# Nanobody replacements against a bacterial GNAT family N-acetyltransferase

Target, a bacterial GNAT family N-acetyltransferase: MIQLARQDQEIEHCFAVMRQLRPHLQADAFVATVRAQMAEGYQLAYLRNGDAIACVAGFRIQRTLVAGKSLYIDDLATDETIRSRGHGAAMMAWLRQLAVAEGCGEIHLDSGVQRHRAHRFYLNRNMDIVAHHFSELLKHD

Starting nanobody, numbered sequentially along its chain: QVQLVESGGALVQPGGSLRLSCAASGFTLSDAIMRWYRQAPGKEREWVAGMVNEIGYTSYEDSVKGRFTISRDDARNTVYLQMNSLKPEDTAVYYCNVYLKRDYWGQGTQVTVSS

Predicted structure:
């Protein structure tokens, strides 16, 4: 029951779960924002549980000098009202299968230091912490 | 025992077509992630196409997209690579691959595109 979102209504249906991870997102701009990122390589997958969206994942297949061809997970969110049903694990397995089929050499992501439950989830799936993420907020007036 | 046997490699003229076959044993195709790679003389082995049979996902390297098609026959436990509009740069040994906790490779089949 995992599919790539291709139609606008499929993208729109992902909003309720994605906003749980990205609370700044606005409903009336979500489809357009996702489409703009899709033009740059973003892909959106969703797991349906009956009529509800249980998990969403935003990801990219990319090439870098450091990692070669890889799958990078931008966003991974499970609906908080039905969490602990294995939906995140199912999405990770699906993304891994897709990465393998694409000839990717690795799958990777960044997780905020405050997301302790997410950290435990990734470590339990035998992912390693391999780097520190550094950022500088550039003045935005 | 996982075994992959490729066949169908041949000498063809530019613009021609060829279908490669990969007979699989020791596992069920519907549970598998199947890939095709190729290696031209003096070059590294490169990914060409992949398929996740369980979900019907297929993907292709940019230079072959629209010309090559990966497919399967579950009854024969066989994966195919249909190659159309062949070019001299498609000349390579083509390898079938399955990923089952690790890579398993076939022996390869030679495709030569030349006048």
């Amino acid at each position: 029951m995992i599919q790539l979102a291709r139609q606008d209504q499929e993208i729109e249906h992902c909003f309720a779960v994605m906003r749980q991870l990205r609370p700044h997102l606005q409903a009336d701009a979500f489809v357009a924002t996702v489409r703009a990122q899709m033009a740059e390589g973003y892909q959106l997958a969703y797991l349906r549980n009956g009529d509800a969206i249980a998990c969403v994942a935003g990801f990219r297949i990319q090439r870098t000098l450091v990692a070669g061809k890889s799958l990078y997970i931008d966003d991974l969110a499970t609906d908080e009202t039905i969490r602990s049903r294995g939906h995140g694990a199912a999405m990770m397995a699906w993304l891994r299968q897709l990465a393998v089929a694409e000839g990717c050499g690795e799958i990777h992501l960044d997780s905020g230091v405050q997301r302790h439950r997410a950290h435990r989830f990734y470590l339990n799936r035998n992912m390693d912490i391999v780097a520190h993420h550094f950022s500088e907020l550039l003045k935005h007036d | 025992q996982v075994q992959l046997v490729e066949s169908g490699g041949a000498l063809v003229q530019p613009g021609g077509s060829l279908r490669l076959s990969c007979a699989a044993s020791g596992f069920t195709l519907s549970d598998a992630i199947m890939r095709w790679y190729r290696q031209a003389p003096g070059k590294e082995r490169e990914w060409v196409a992949g398929m996740v049979n369980e979900i019907g996902y297929t993907s292709y390297e940019d230079s072959v997209k629209g010309r090559f098609t990966i497919s399967r026959d579950d009854a024969r436990n066989t994966v195919y690579l249909q190659m159309n509009s062949l070019k001299p740069e498609d000349t390579a040994v083509y390898y079938c691959n399955v990923y089952l906790k690790r890579d398993y490779w076939g022996q390869g089949t030679q495709v030569t595109v030349s006048s």

All structures and binding effects here are computed predictions, not laboratory measurements.

## Candidate 1: I55F+Y99S

Our model suggested that I55F+Y99S greatly hindered recognition of the target. In the starting binder, I55 in CDR2 had rested against target W94, and Y99 in CDR3 against target V100. The candidate could not be placed reliably, so its contacts were unknown. Phenylalanine may have been too bulky or serine too small, but the pair did not separate these possibilities. The starting design remained the current lead.

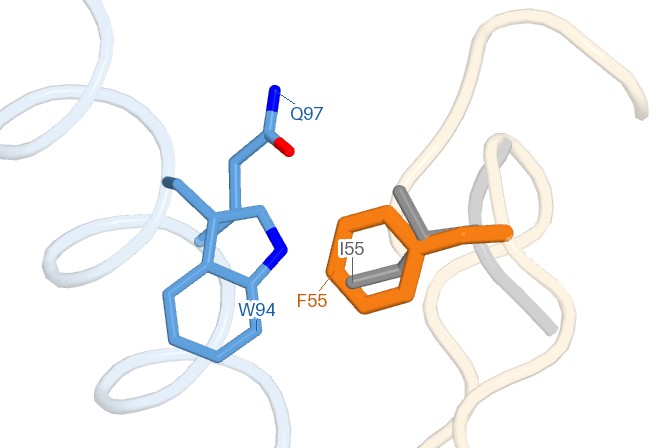
I55F near target W94 and Q97, with the old side chain in gray, the new one in orange and target residues in blue. The close-ups each come from a single predicted structure, whose polar contacts are dashed; some don't hold up in repeat predictions, and the text doesn't count them.

## Candidate 2: Y57K

If tested, Y57K was expected to come out far behind the current lead. Binder Y57, in CDR2, had lain against target L98 and E102 and formed a hydrogen bond with E102. With lysine, no dependable binding arrangement emerged. A positive charge might seem a natural partner for glutamate, but it probably could not make up for the ring's broad packing surface.

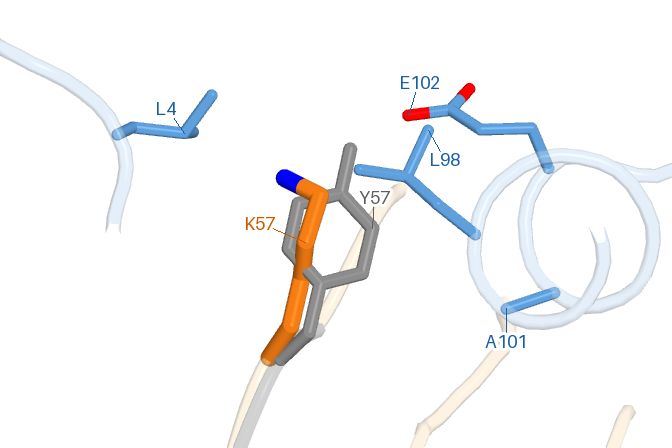
Y57K laid onto the lead's pose, near target L98, A101 and E102.

## Candidate 3: E54F

Checked in silico, E54F looked like a downgrade. Binder E54, in CDR2, had only grazed target Q97, and the phenylalanine version had no well-defined position on the target. So faint an original contact explained little, although a large nonpolar ring may have been a poor neighbor for the glutamine's amide.

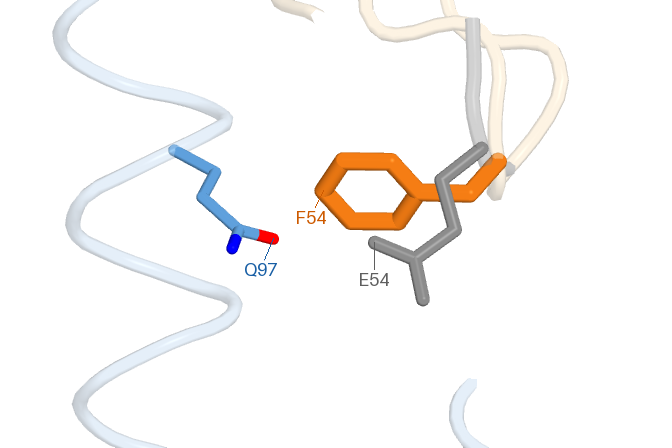
E54F beside target Q97.

## Candidate 4: R35L+V52Q

The model suggested that R35L+V52Q weakened recognition. Binder R35, in CDR1, had touched target V100 and A101 and hydrogen-bonded to the V100 backbone, while V52 in CDR2 had sat against target Q97. Leucine could not make that bond, and glutamine was longer and more polar than valine. With both changed and the resulting complex uncertain, neither could be singled out.

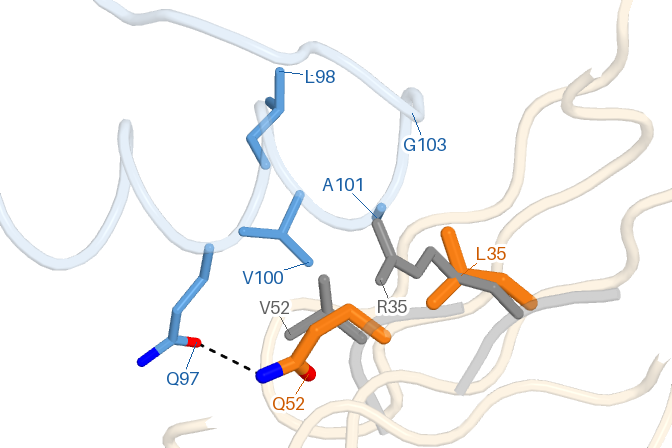
R35L+V52Q near target Q97, V100 and A101.

## Candidate 5: V52A+E54T

In a test, V52A+E54T would be expected to finish ahead of the current lead. Binder A52 kept valine's contact with target Q97, and T54 formed a hydrogen bond with Q97 where glutamate had hardly reached it. Binder I55 also gained contact with target Q97 and L98, although binder S59 lost its packing against target E102.

The shorter side chains may have let CDR2 settle more closely on the target's helix, with the threonine hydroxyl well placed for the glutamine amide. The credit belonged to the pair, which was carried forward as the current lead.

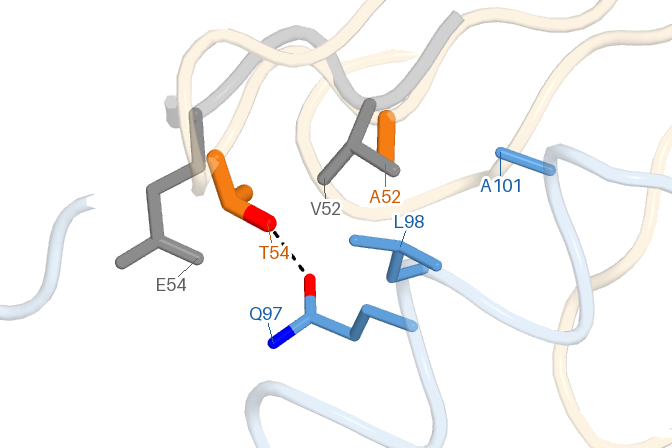
V52A+E54T near target Q97, L98 and A101.

## Candidate 6: R35T

Evaluated computationally, R35T looked like an upgrade. Binder T35 kept contact with target A101 but gave up arginine's packing against V100 and its hydrogen bond to that residue's backbone. The contacts alone therefore did not explain the gain. Arginine is long, flexible and costly to strip of water, so its bond may not have repaid the price of holding it there. R35T joined the current lead.

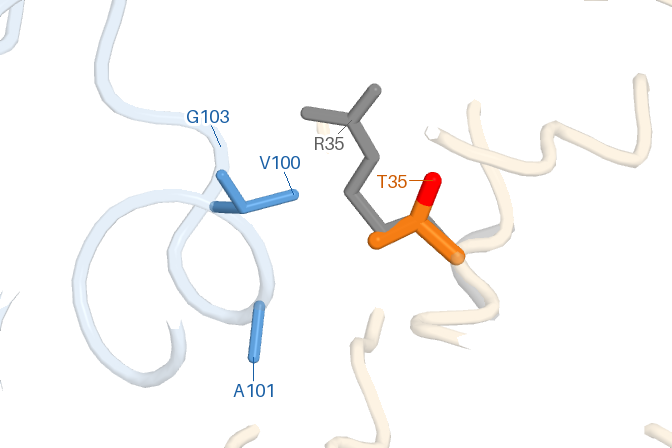
R35T near target V100, A101 and G103.

## Candidate 7: Y57R

Our model suggested that Y57R severely impaired recognition. In the current lead, binder Y57 touched target L98, A101 and E102 and hydrogen-bonded to E102. Arginine kept the L98 contact and formed a salt bridge with E102, and binder S59 regained its packing on that glutamate. However, arginine lost the A101 contact and brought its positive charge close to target R6.

Repulsion and the loss of the ring plausibly outweighed the salt bridge, in keeping with the lysine result. A charge has to suit all its neighbors, not just one partner.

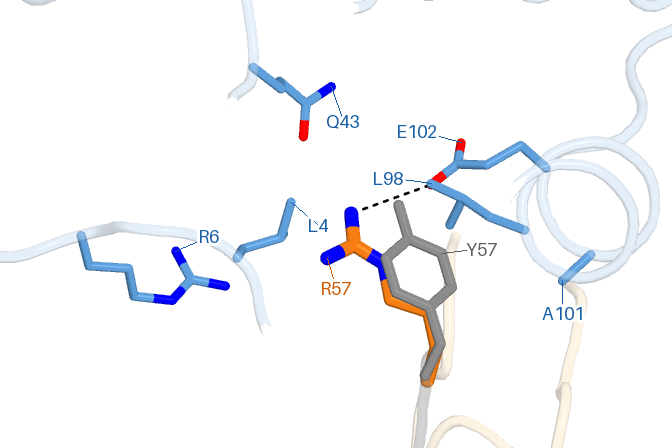
Y57R among target R6, L98, A101 and E102.

## Candidate 8: Y57L

Y57L was predicted to fall behind the current lead. Binder L57 still met target L98, but tyrosine's contacts with A101 and E102 disappeared, hydrogen bond included. Binder T35 also lost touch with target A101. Leucine cost less than lysine or arginine had, perhaps because it added no charge, yet it apparently supplied only part of what a ring and hydroxyl offered together.

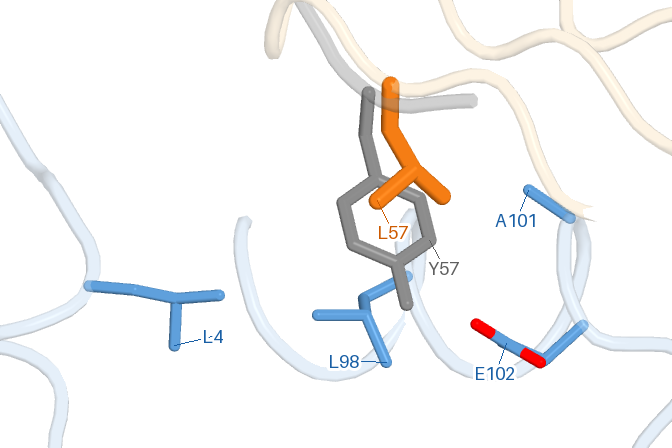
Y57L near target L98, A101 and E102.

## Candidate 9: A52D

Checked in silico, A52D looked like a major downgrade. Binder A52 had nestled against target Q97, whereas the aspartate version could not be positioned with confidence. A carboxylate pressed against the helix would have to shed water, probably without a compensating partner. The earlier candidate containing V52Q was also consistent with a site unsuited to larger polar groups.

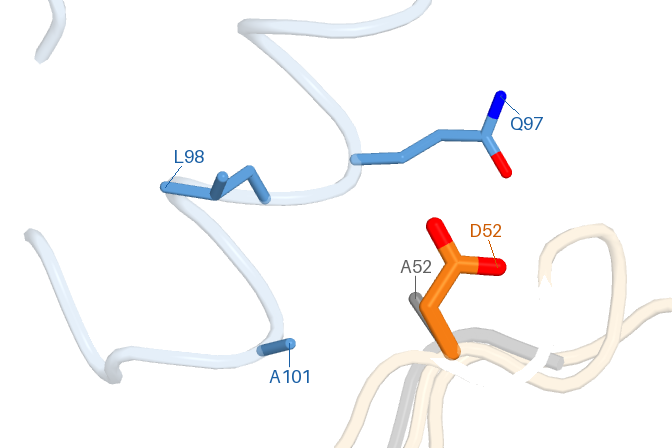
A52D laid onto the lead's pose, near target Q97, L98 and A101.

## Candidate 10: G50K+Y99V

The model suggested that G50K+Y99V sharply reduced recognition. Binder G50, in CDR2, had just brushed target A101, and Y99 had covered target V100. No trustworthy complex was obtained. Lysine may have found no room where glycine had been, and valine may have fallen short of the tyrosine ring's reach, but their effects could not be separated.

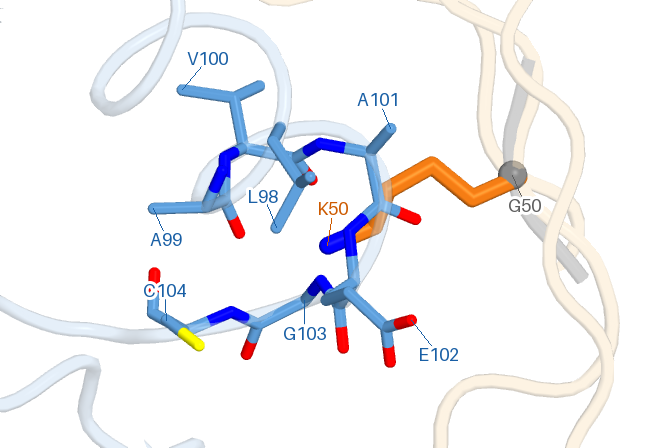
G50K laid onto the lead's pose, near target V100, A101, E102 and G103.

## Candidate 11: Y99W

If tested, Y99W was expected to come out ahead of the current lead. Binder W99 lay against target V100, just as tyrosine had. With the partner unchanged, the larger indole ring may simply have covered this hydrophobic patch better. That reading fitted the poor predictions for serine and valine here, although both had been paired with other replacements. Y99W became part of the current lead.

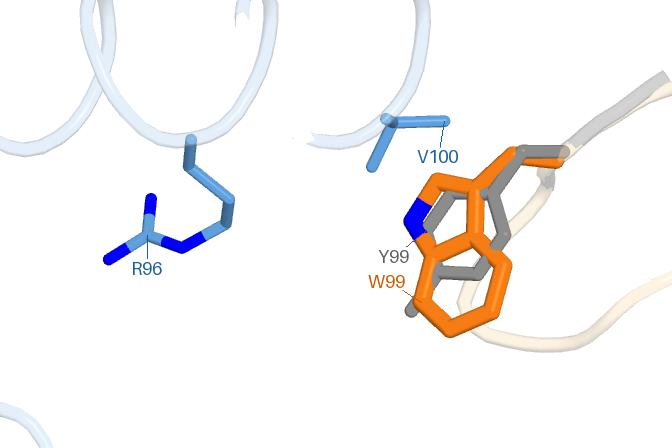
Y99W beside target R96 and V100.

## Candidate 12: I33V+M34A

Assessed computationally, I33V+M34A looked like an improvement. In CDR1, binder V33 touched the same target residues as isoleucine had: Q97, V100 and A101. Binder position 34 had no consistent target contact before or after, so the contacts offered no clear explanation. A slightly smaller side chain at 33, or an internal adjustment around 34, may have eased the fit. Both replacements entered the current lead.

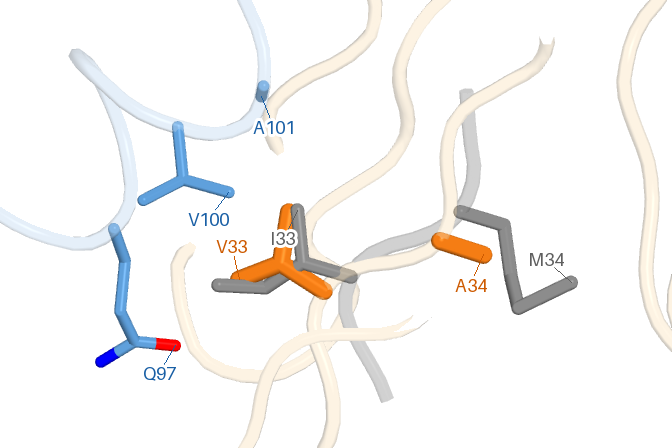
I33V+M34A near target Q97, V100 and A101.

## Candidate 13: K101G

Our model suggested that K101G left recognition essentially unchanged. Neither lysine nor glycine at this CDR3 position of the binder made lasting contact with the target, which probably explained why removing a whole charged side chain mattered so little. The current lead kept K101.

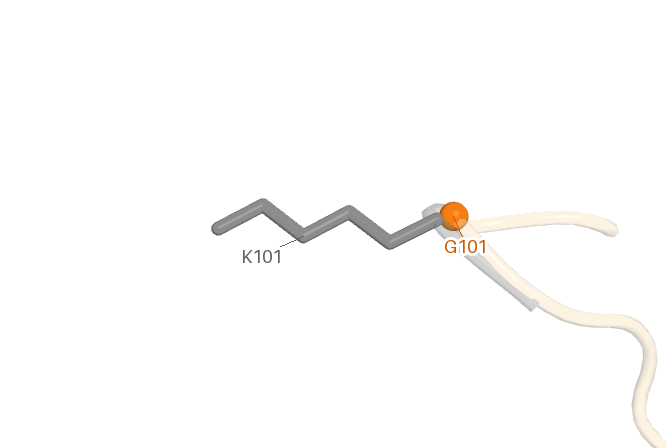
Binder replacement K101G, with no target residue close enough to be drawn.

## Candidate 14: A52K+I55T

In a test, A52K+I55T would be expected to trail the current lead by a wide margin. Binder A52 by then only skimmed target Q97 and A101, while I55 rested on target W94, Q97 and L98. The candidate found no reliable placement. Lysine may have crowded a narrow gap, and threonine offered less hydrophobic surface to the tryptophan and leucine. Either or both could have been responsible.

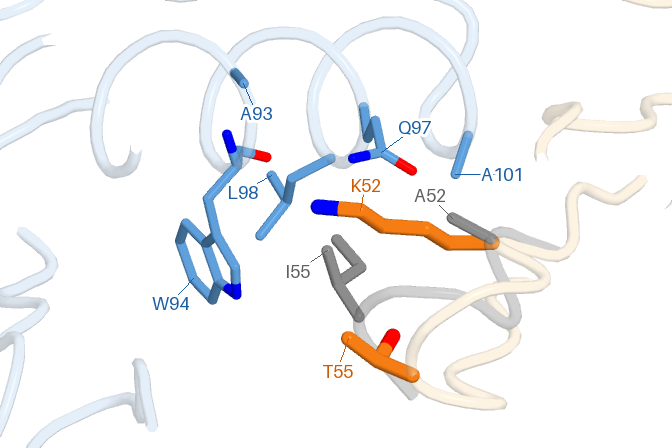
A52K+I55T laid onto the lead's pose, near target W94, Q97, L98 and A101.

## Candidate 15: V33I+G50T

Checked in silico, V33I+G50T looked like a steep step down. Binder V33 had met target Q97, V100 and A101, and G50 had lightly touched A101. The new contacts could not be established. Isoleucine at 33 had been accommodated in earlier leads, so crowding by threonine at 50 was the likelier cause, although G50T was not examined alone.

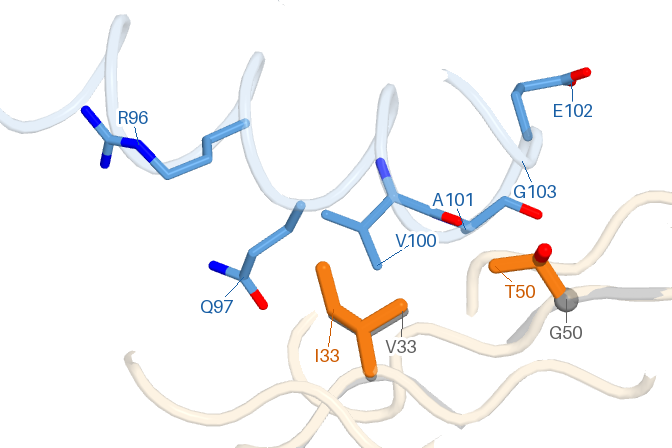
V33I+G50T laid onto the lead's pose, near target Q97, V100 and A101.

## Candidate 16: V33M+I55Y

The model suggested that V33M+I55Y strongly hindered recognition. Binder V33 had fitted against target Q97, V100 and A101, and I55 against target W94, Q97 and L98. Both replacements put larger side chains at positions already touching the helix, and the complex became uncertain. Overpacking was a plausible reason, consistent with the earlier candidate containing I55F, but neither replacement was isolated.

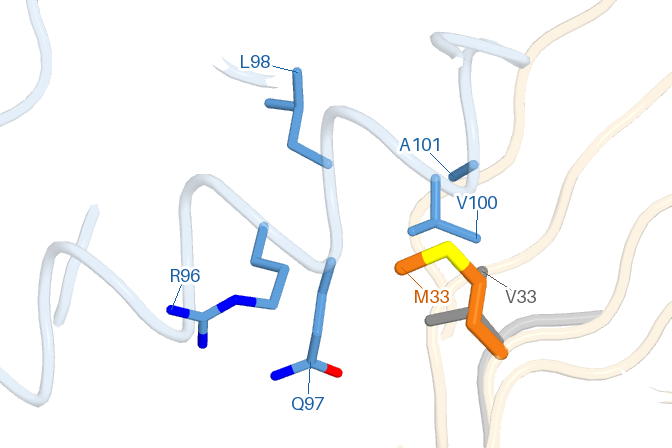
V33M laid onto the lead's pose, near target Q97, V100 and A101.

## Candidate 17: D31Y

D31Y was predicted to land far behind the current lead. Binder D31, in CDR1, had made only glancing contact with target Q97. Tyrosine made no persistent target contact, and the binder shifted on the target. Losing so slight a contact did not account for so large a drop; the aspartate may instead have helped maintain the loop's shape or the binder's orientation.

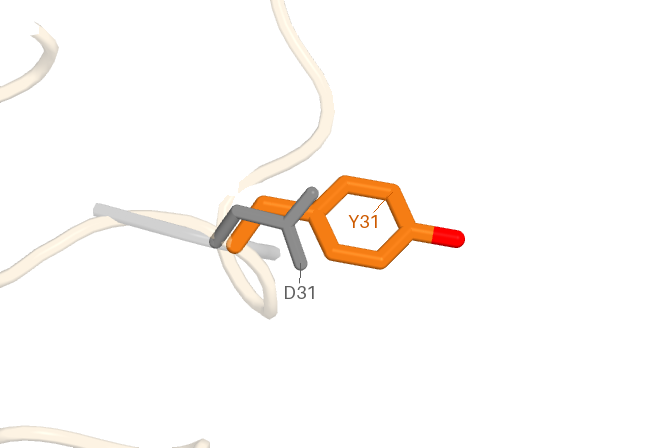
Binder replacement D31Y, with no target residue close enough to be drawn.

## Candidate 18: A52G+T54D

Evaluated in silico, A52G+T54D looked like a substantial downgrade. Binder G52 brushed target Q97 and A101 much as alanine had. Binder D54 lost threonine's hydrogen bond to Q97 and only grazed that residue, while binder N53 formed a bond to it instead. The substitute bond apparently could not offset the other changes, perhaps a looser loop from glycine or the return of a negative charge at 54. The current lead was retained.

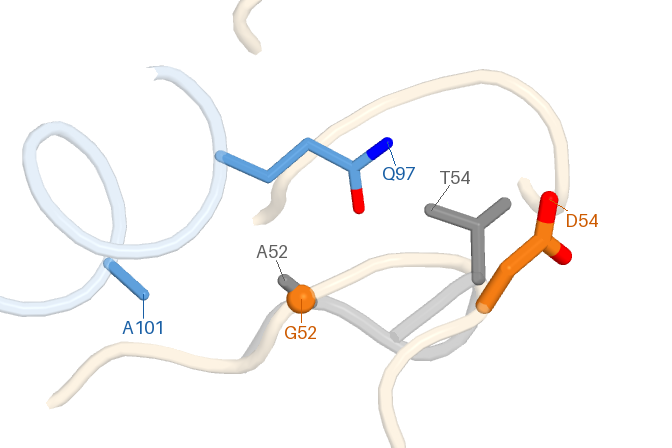
A52G+T54D near target Q97 and A101.

## The final design

The best design overall came from candidate 12 and carried I33V+M34A+R35T+V52A+E54T+Y99W. It was predicted to bind far better than the starting nanobody, with a confidently modelled interface.

Final sequence: QVQLVESGGALVQPGGSLRLSCAASGFTLSDAVATWYRQAPGKEREWVAGMANTIGYTSYEDSVKGRFTISRDDARNTVYLQMNSLKPEDTAVYYCNVWLKRDYWGQGTQVTVSS

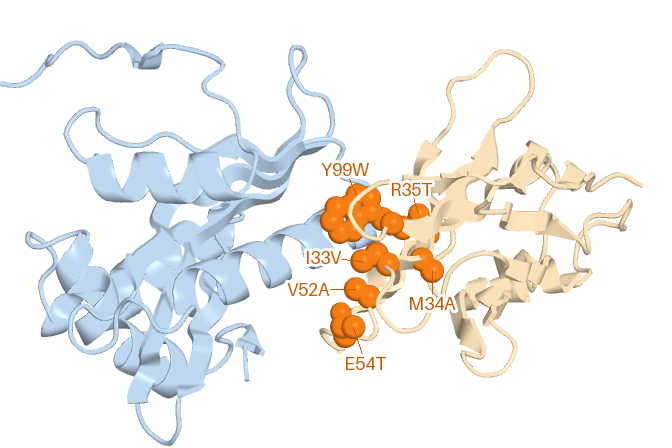
The whole final complex, with the target in pale blue, the binder in pale orange and side chains that differ from the start as orange spheres.

## What this target wants from a binder

The predictions favored a close fit along the target's helix from W94 to E102, extending to loop residue G103. Compact binder side chains suited its middle: V33 against target Q97, V100 and A101, T35 against A101, and T54 hydrogen-bonding to Q97. Binder G50 and A52 probably left the helix room, and I55 supplied a branched hydrophobic surface for target W94, Q97 and L98. Of these choices, only threonine at 35 was shown to help on its own.

Aromatic residues were favored around that center. Binder W99 covered target V100 and, in the final model, R96. Binder Y57 spanned target L98, A101 and E102, joining binder S59 in hydrogen bonding to E102. Framework W47, never varied, lay against target A101, E102 and G103 and hydrogen-bonded to the A101 backbone.

The predictions argued against positive charge or loss of the ring at binder position 57, aspartate at 52, and aromatic replacements at 31 and 54. More tentatively, because the evidence came from pairs, they disfavored larger side chains at 33, 50 and 52, aromatic or small polar ones at 55, and small ones at 99. Overall, they favored a snug, largely uncharged surface with well-placed hydroxyls and aromatic rings.